Q: How does a binder grip a mostly helical surface where greasy side chains lie among charged and polar ones? It has to cover the former without leaving the latter short of partners. That is the problem this site on acylphosphatase sets for a nanobody.

The target sequence is: MSYCRATIKCYGLVQGVGYRYYCNRSALAIGLTGWVKNCSDSTVELVVEGKRNNIEIILEELKIGPSSANVTKIDIKWGEYKNEFNGFEVRF

The starting nanobody is: EVQLVESGGGLVQAGGSLRLSCVASGITIEKRLMAWYRQPPGNERDWVATILRSMTAYADSVKGRFTVSRDNAKNTLYLQMNSLEPEDTATYYCWDNRLNIWGQGTLVTVSS

The predicted pose of the binder on its target:
Amino acid sequence: MSYCRATIKCYGLVQGVGYRYYCNRSALAIGLTGWVKNCSDSTVELVVEGKRNNIEIILEELKIGPSSANVTKIDIKWGEYKNEFNGFEVRF
Amino acid sequence: EVQLVESGGGLVQAGGSLRLSCVASGITIEKRLMAWYRQPPGNERDWVATILRSMTAYADSVKGRFTVSRDNAKNTLYLQMNSLEPEDTATYYCWDNRLNIWGQGTLVTVSS
Repeated sequence: MSYCRATIKCYGLVQGVGYRYYCNRSALAIGLTGWVKNCSDSTVELVVEGKRNNIEIILEELKIGPSSANVTKIDIKWGEYKNEFNGFEVRF
Repeated sequence: EVQLVESGGGLVQAGGSLRLSCVASGITIEKRLMAWYRQPPGNERDWVATILRSMTAYADSVKGRFTVSRDNAKNTLYLQMNSLEPEDTATYYCWDNRLNIWGQGTLVTVSS
């Protein structure tokens, strides 16, 4: 079972709609560590670490989002697991 | 109206087993991320187990003893609990991530 790292960028109506809280509860319920933040370009960025399959699961949840969100595109950059995080948090 | 209704709780001796059910209505649970949480008396609600399709994840305290599963034809989520300990005593809740909704809970009491 391989552990991975991913940087994820979410596009669309994703700020001010509860999306970061959705990301946070999804990551905690999948056992992923990392963080999520709003970006100045109106996107949401995540860095996640965990098992490859669990990261693939959160990608599916991120495409959905809460009912008030409208996710139009998700970009992902895979990277090497660093065991950098102790939990999952919302950042600024 | 969307509802999650848990059942199967009760009193069981330590070392015993129980299977909890969560029947969903108003949503189809196939392909949804769903979870079991529990709230021990006087404590906060703790994560227990998660399922999405065939993928599962478990809290360390229950790994190897509890199994989450789903019957899509019955639109029902299950939690099989084996080797129960008094520390497993709690109200168990079914939860849907997409809607962030909870069931009413089913009480499990494990006696020594």

A: All structures and outcomes here are computed predictions, not experimental measurements. Numbering is sequential along each chain, with no antibody scheme.

At the start, binder L33 in CDR1 rests against target I30 and E61, while framework W47 and CDR2's T50 meet target A29. Also in CDR2, L52 and M55 cover target I57, and binder R53 forms a salt bridge with target E60. In CDR3, W95 and N100 lie against target R25, binder N97 hydrogen-bonds to target R25, S26 and E61, and binder R98 touches target I64. Each round makes swaps in the baseline, the best binder so far.

Q: With L33V, R53Y and R98E, does the binder become less sticky toward the target?

A: Yes, it is predicted to be far less sticky. The swaps shorten the leucine over target I30, remove the charge paired with target E60, and put an acid near target E61. Charge repulsion may contribute, but the variant has no reliable placement, and no single swap can be blamed.

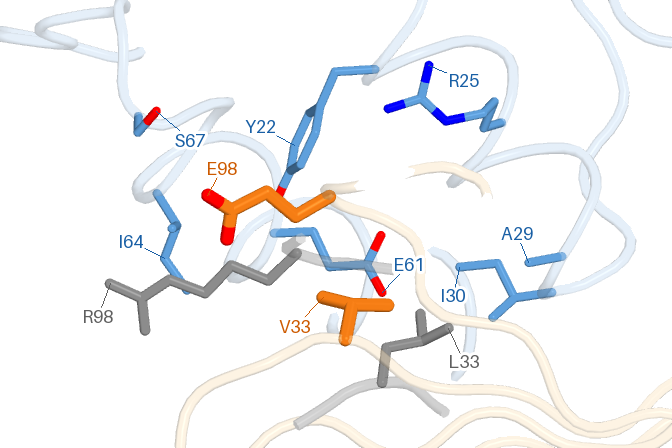
Binder swaps L33V and R98E are shown with target I30, E61 and I64, with old side chains gray, new ones orange and target residues blue. Dashes in these pictures mark polar contacts in a single prediction; the discussion ignores those that don't recur across predictions.

Q: What would you expect W95A, N97T and R98M to do to binding strength?

A: Probably weaken it greatly. Binder W95 loses the broad ring that covers target R25 and A29, and threonine may not reach the polar partners of binder N97. Methionine also removes the charge beside target I64. With no dependable bound structure, these explanations remain inferences.

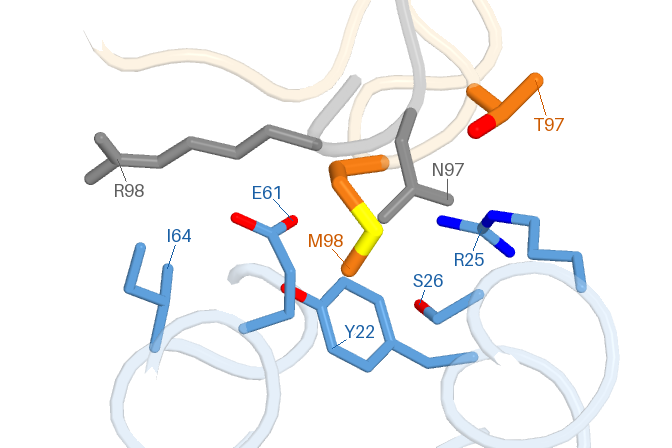
Binder swaps R98M and N97T are laid onto the earlier design's pose beside target R25, S26, E61 and I64.

Q: Do R53N, M55Y and N97Y reduce the binder's affinity?

A: Yes, predicted affinity drops sharply, and no clear binding position emerges. The arginine paired with target E60 is gone, and bulky rings replace both the flexible methionine on target N53 and I57 and the small asparagine beside target S26. Crowding is one possible cause.

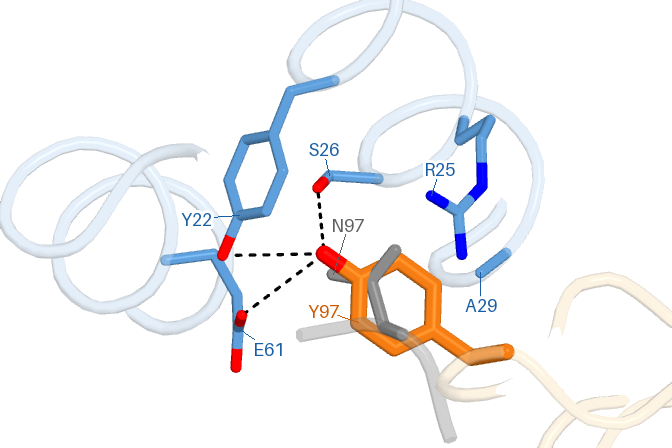
Binder swap N97Y is shown with target R25, S26 and E61.

Q: Does L52Y make the binder less sticky?

A: No, it is predicted to be stickier, and this becomes the baseline. Binder Y52 lies against target I57 just as leucine does. A broader ring may cover that hydrophobic side chain better, though the unchanged partner leaves the gain largely unexplained.

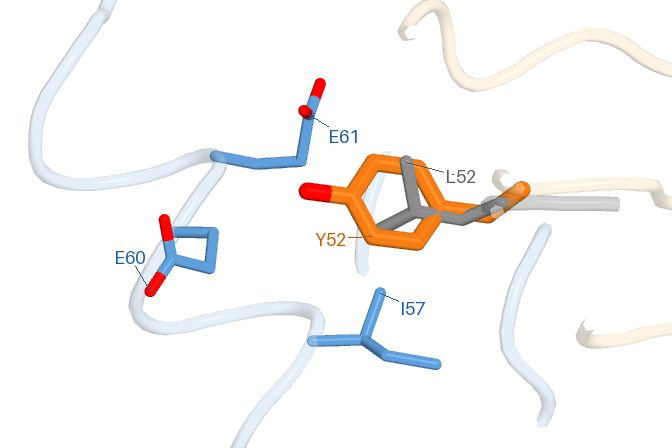
Binder swap L52Y is shown with target I57, E60 and E61.

Q: What should A57V do to binding, if anything?

A: Probably nothing, so it is not kept. Binder A57 has no lasting contact, and the larger valine only grazes target I30 and N54. Binder W47 picks up packing and a hydrogen bond at target A29, and binder M55 meets target N53, without a net benefit.

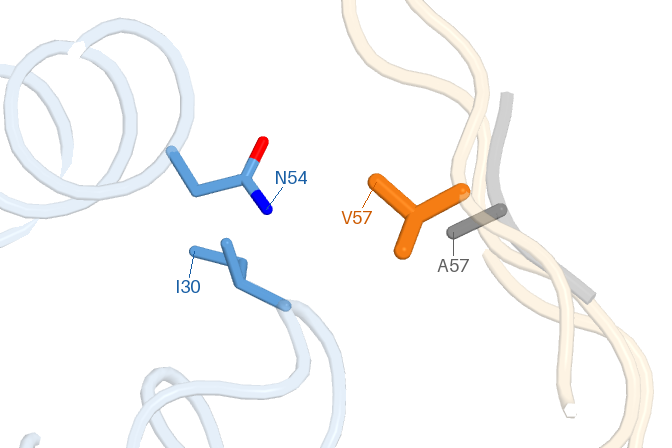
Binder swap A57V is shown with target I30 and N54.

Q: Do L33S, Y52W and R98K lower affinity?

A: Yes, computed affinity falls steeply, with no trustworthy pose. Serine offers little to target I30, and tryptophan demands more room at target I57. In this baseline, binder R98 also makes a salt bridge to target E61, which lysine might reproduce imperfectly. These effects cannot be separated.

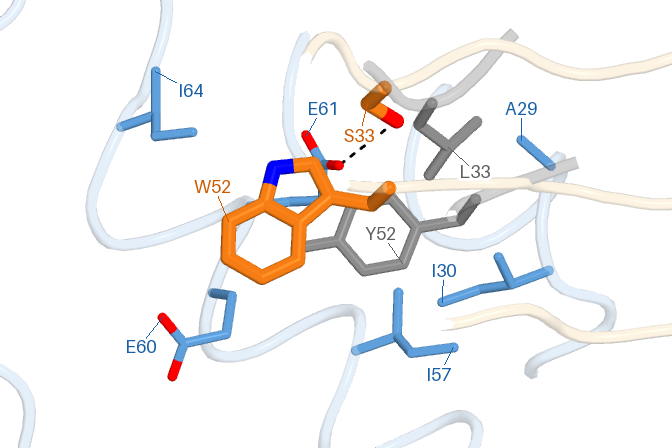
Binder swaps Y52W and L33S are shown with target I30, I57 and E61.

Q: With N97M, is the binder less sticky?

A: Yes, it is predicted to be less sticky. Methionine lies against target Y22, R25, S26 and E61, and its backbone still bonds to R25. But the asparagine's side-chain hydrogen bonds disappear, and binder L33 loses touch with target E61. Extra packing seems a poor substitute for satisfying these polar groups.

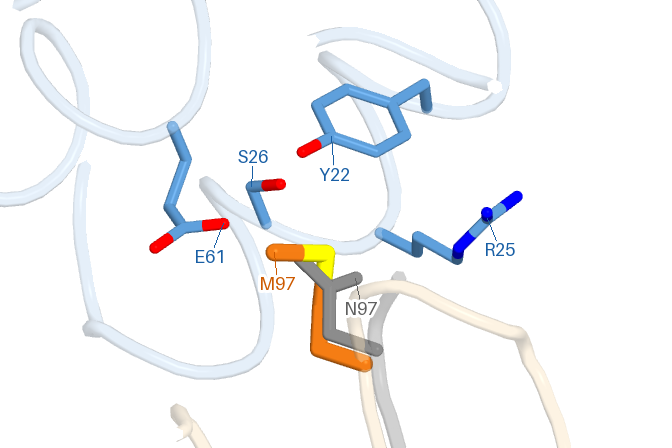
Binder swap N97M is shown with target Y22, R25, S26 and E61.

Q: What do you expect from Y52M, N97Q and N100Y?

A: Probably weaker binding. Binder M52 spreads across target I57, E60 and E61, and binder Y100 stays against target R25. The longer glutamine keeps its backbone bond to target R25 and a hydrogen bond to S26, but loses the side-chain bonds to target R25 and E61. Binder W47 gains contact with target A29 and I30, while binder T50 and R98 lose packing on target A29 and I64, respectively. The missing hydrogen bonds are plausible culprits, but are not isolated here.

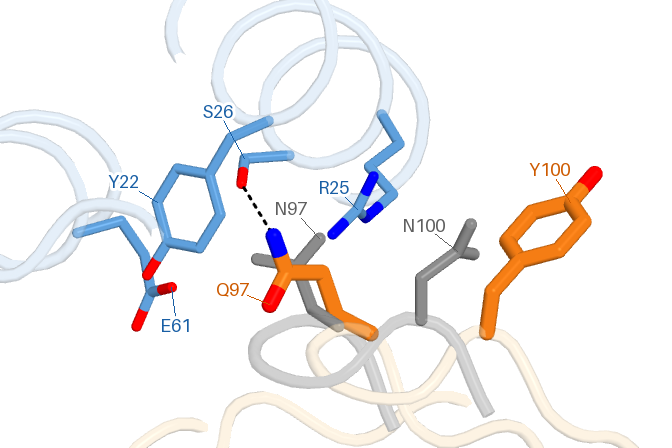
Binder swaps N97Q and N100Y are shown with target Y22, R25, S26 and E61.

Q: Is affinity reduced by L33E, Y52F and N100S?

A: Yes, modelled affinity is much lower, and the binder's placement is uncertain. Glutamate puts a negative charge where leucine meets target I30 and E61, which likely suits neither. The ring at target I57 also loses its hydroxyl, and the side chain at target R25 shrinks, so the cause may be shared.

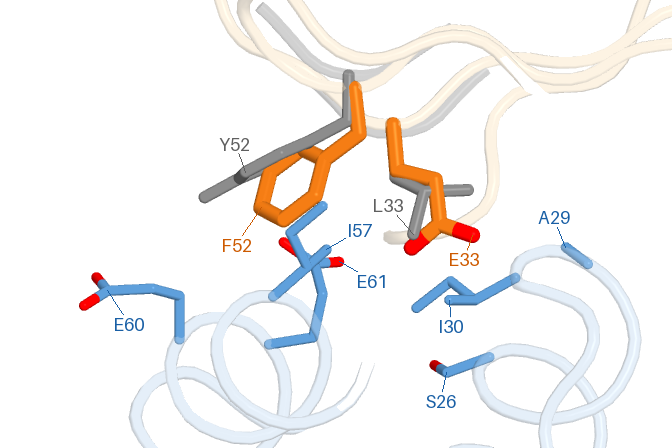
Binder swaps L33E and Y52F are laid onto the earlier design's pose beside target I30, I57 and E61.

Q: Does M34T leave the binder less sticky?

A: No, it is predicted to be about equally sticky. Neither methionine nor threonine holds a contact with the target, which probably explains the indifference. The baseline stays.

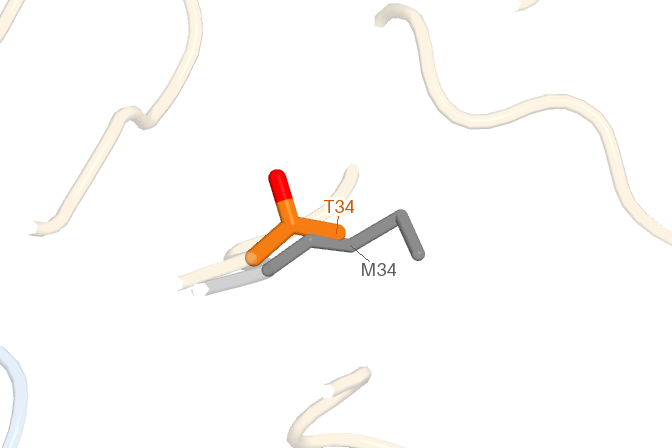
Binder swap M34T is shown with no target residue near enough to draw.

Q: How would you expect L99S to affect binding strength?

A: Probably hardly at all, and it is not carried forward. Binder L99 only brushes target R25, so little seems to be lost when the smaller serine gives up that touch.

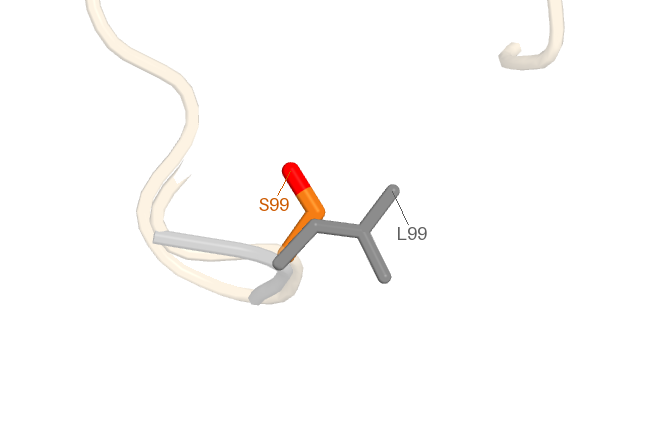
Binder swap L99S is shown with no target residue within drawing range.

Q: Do T50I, N97P and L99Y reduce affinity?

A: Yes, predicted affinity decreases greatly, and no convincing complex forms. Isoleucine lacks a hydroxyl to bond with the backbone of target A29. Proline has neither a backbone NH nor the amide that serves target R25, S26 and E61. Tyrosine adds bulk near target R25. Any of these could contribute.

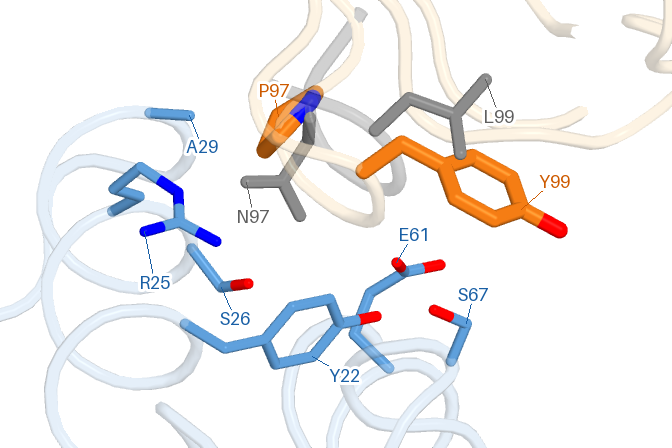
Binder swaps N97P and L99Y are shown with target Y22, R25, S26 and E61.

Q: With R98H, does the binder become less sticky?

A: Yes, less sticky in the prediction. Histidine still touches target I64 and finds a hydrogen bond to the backbone of target G65. However, it gives up arginine's salt bridge to target E61 and backbone bond to target R25. A shorter, mostly neutral side chain apparently serves this acidic spot less well.

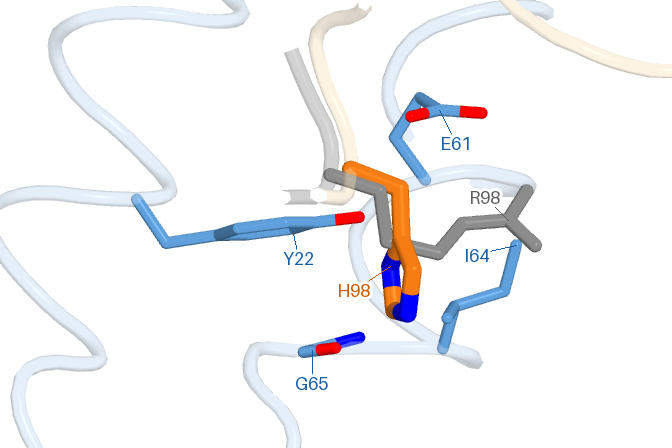
Binder swap R98H is shown with target E61, I64 and G65.

Q: What would Y52R, M55N and A57V do to binding?

A: Strengthen it greatly, by the prediction, and all three enter the baseline. Binder position 52 trades packing on target I57 for packing and a salt bridge with target E61. Binder N55 still covers target I57 and adds a hydrogen bond to target N53, while binder V57 now rests on target N54. Binder W47 gains a hydrogen bond to target A29 and packing on A29 and G31, although binder T50 and N97 shed some packing.

Better polar pairing is a reasonable explanation. A57V alone is neutral, which suggests that one or both of the other swaps are needed, but their shares are unknown.

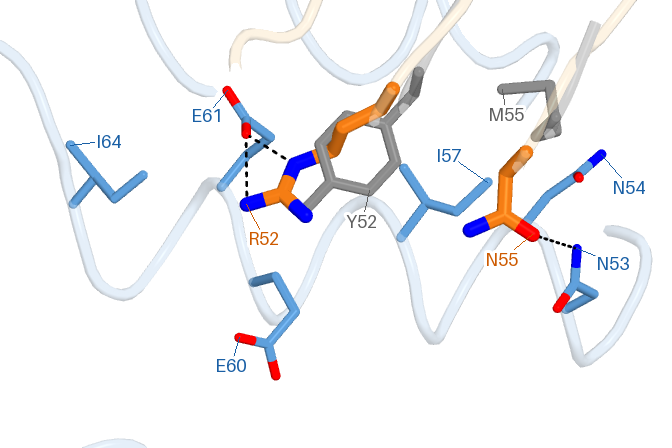
Binder swaps Y52R and M55N are shown with target N53, N54, I57 and E61.

Q: Do L33V, R52P and N97F cost affinity?

A: Yes, a great deal of predicted affinity, leaving no reliable pose. Proline cannot form the salt bridge to target E61, phenylalanine's ring cannot replace asparagine's hydrogen bonds, and valine has less reach toward target I30. The losses may compound.

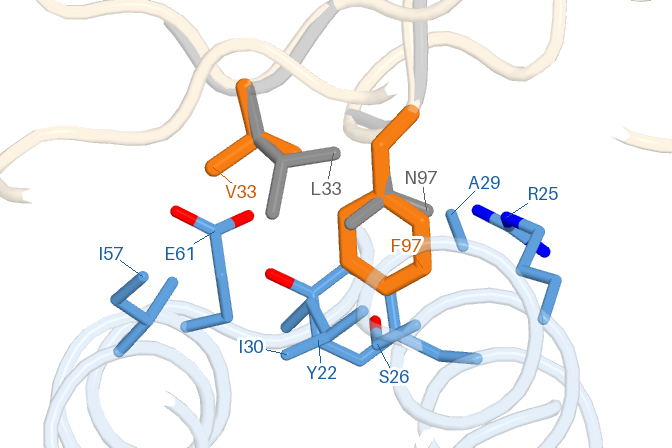
Binder swaps N97F and L33V are laid onto the earlier design's pose beside target R25, S26, I30 and E61.

Q: Is the binder less sticky with R98G?

A: No, it is modelled as about equally sticky, so the baseline stands. Here binder R98 only leans on target I64, and glycine exchanges that for a backbone hydrogen bond to target R25. Binder W47 also reaches target I30. With binder R52 pairing with target E61, the charge at binder position 98 may be dispensable.

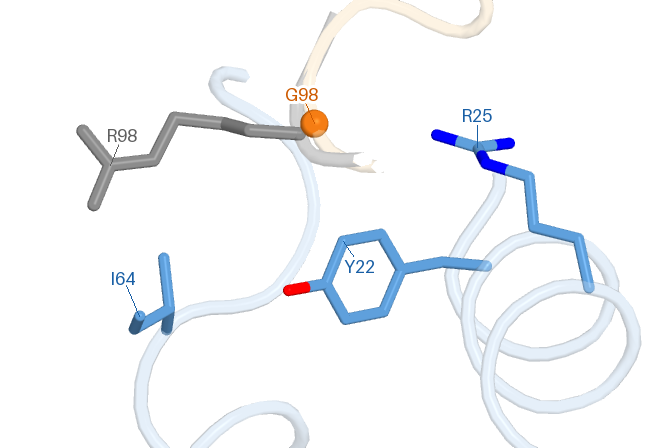
Binder swap R98G is shown with target Y22, R25 and I64.

Q: What do you expect R98S to do to binding?

A: Probably nothing, and arginine stays. Serine likewise loses target I64 and bonds through its backbone to target R25. Histidine's poorer showing comes in a different baseline, where it costs both a salt bridge and that backbone bond.

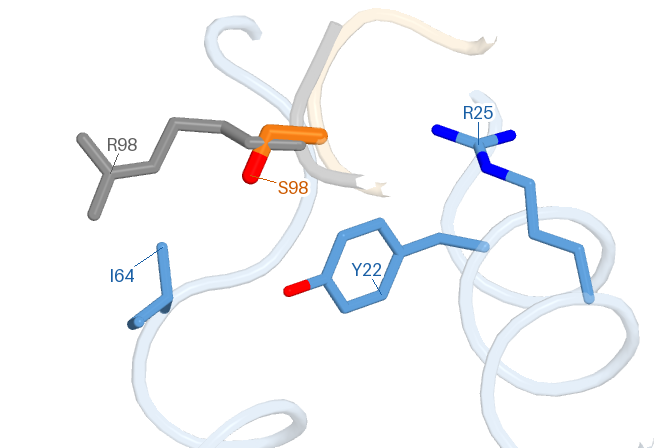
Binder swap R98S is shown with target Y22, R25 and I64.

Q: Which design comes out best overall?

A: The one that differs from the start by L52R, M55N and A57V. It is predicted to bind far better, with a confidently modelled interface.

Its sequence is: EVQLVESGGGLVQAGGSLRLSCVASGITIEKRLMAWYRQPPGNERDWVATIRRSNTVYADSVKGRFTVSRDNAKNTLYLQMNSLEPEDTATYYCWDNRLNIWGQGTLVTVSS

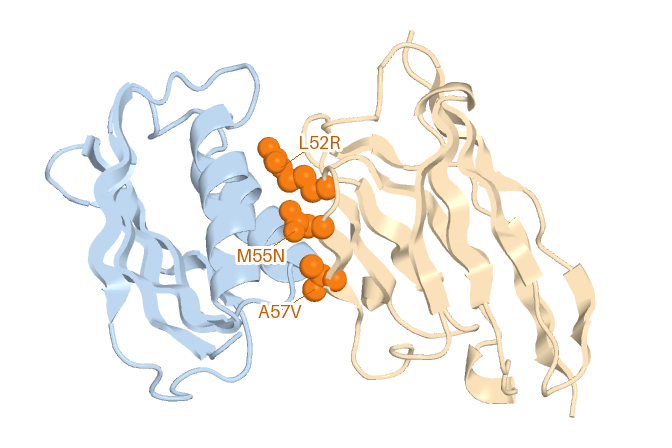
The whole final complex is shown with the target pale blue, the binder pale orange and side chains that differ from the start as orange spheres.

Q: What does this target want from a binder?

A: The predictions favor hydrophobic cover around target A29 and I30, supplied by binder L33, W47 and W95, with binder T50 and W47 bonding to the target backbone. Beside that, they favor matched polar partners: asparagine at binder 97 for target R25, S26 and E61, and, as a set, arginine at binder 52 for target E61, asparagine at binder 55 for target N53, and valine at binder 57 against target N54.

Binder positions 34 and 99 tolerate the swaps tried, and 98 accepts small residues in the design carrying R52. Binder K63 sits near target K51, a possible repulsion that remains untested.

The predictions argue against trading binder N97's hydrogen bonds for bulk, or removing the positive partner of target E61. Shrinking or charging binder L33 also looks risky, although that evidence comes only from combined swaps.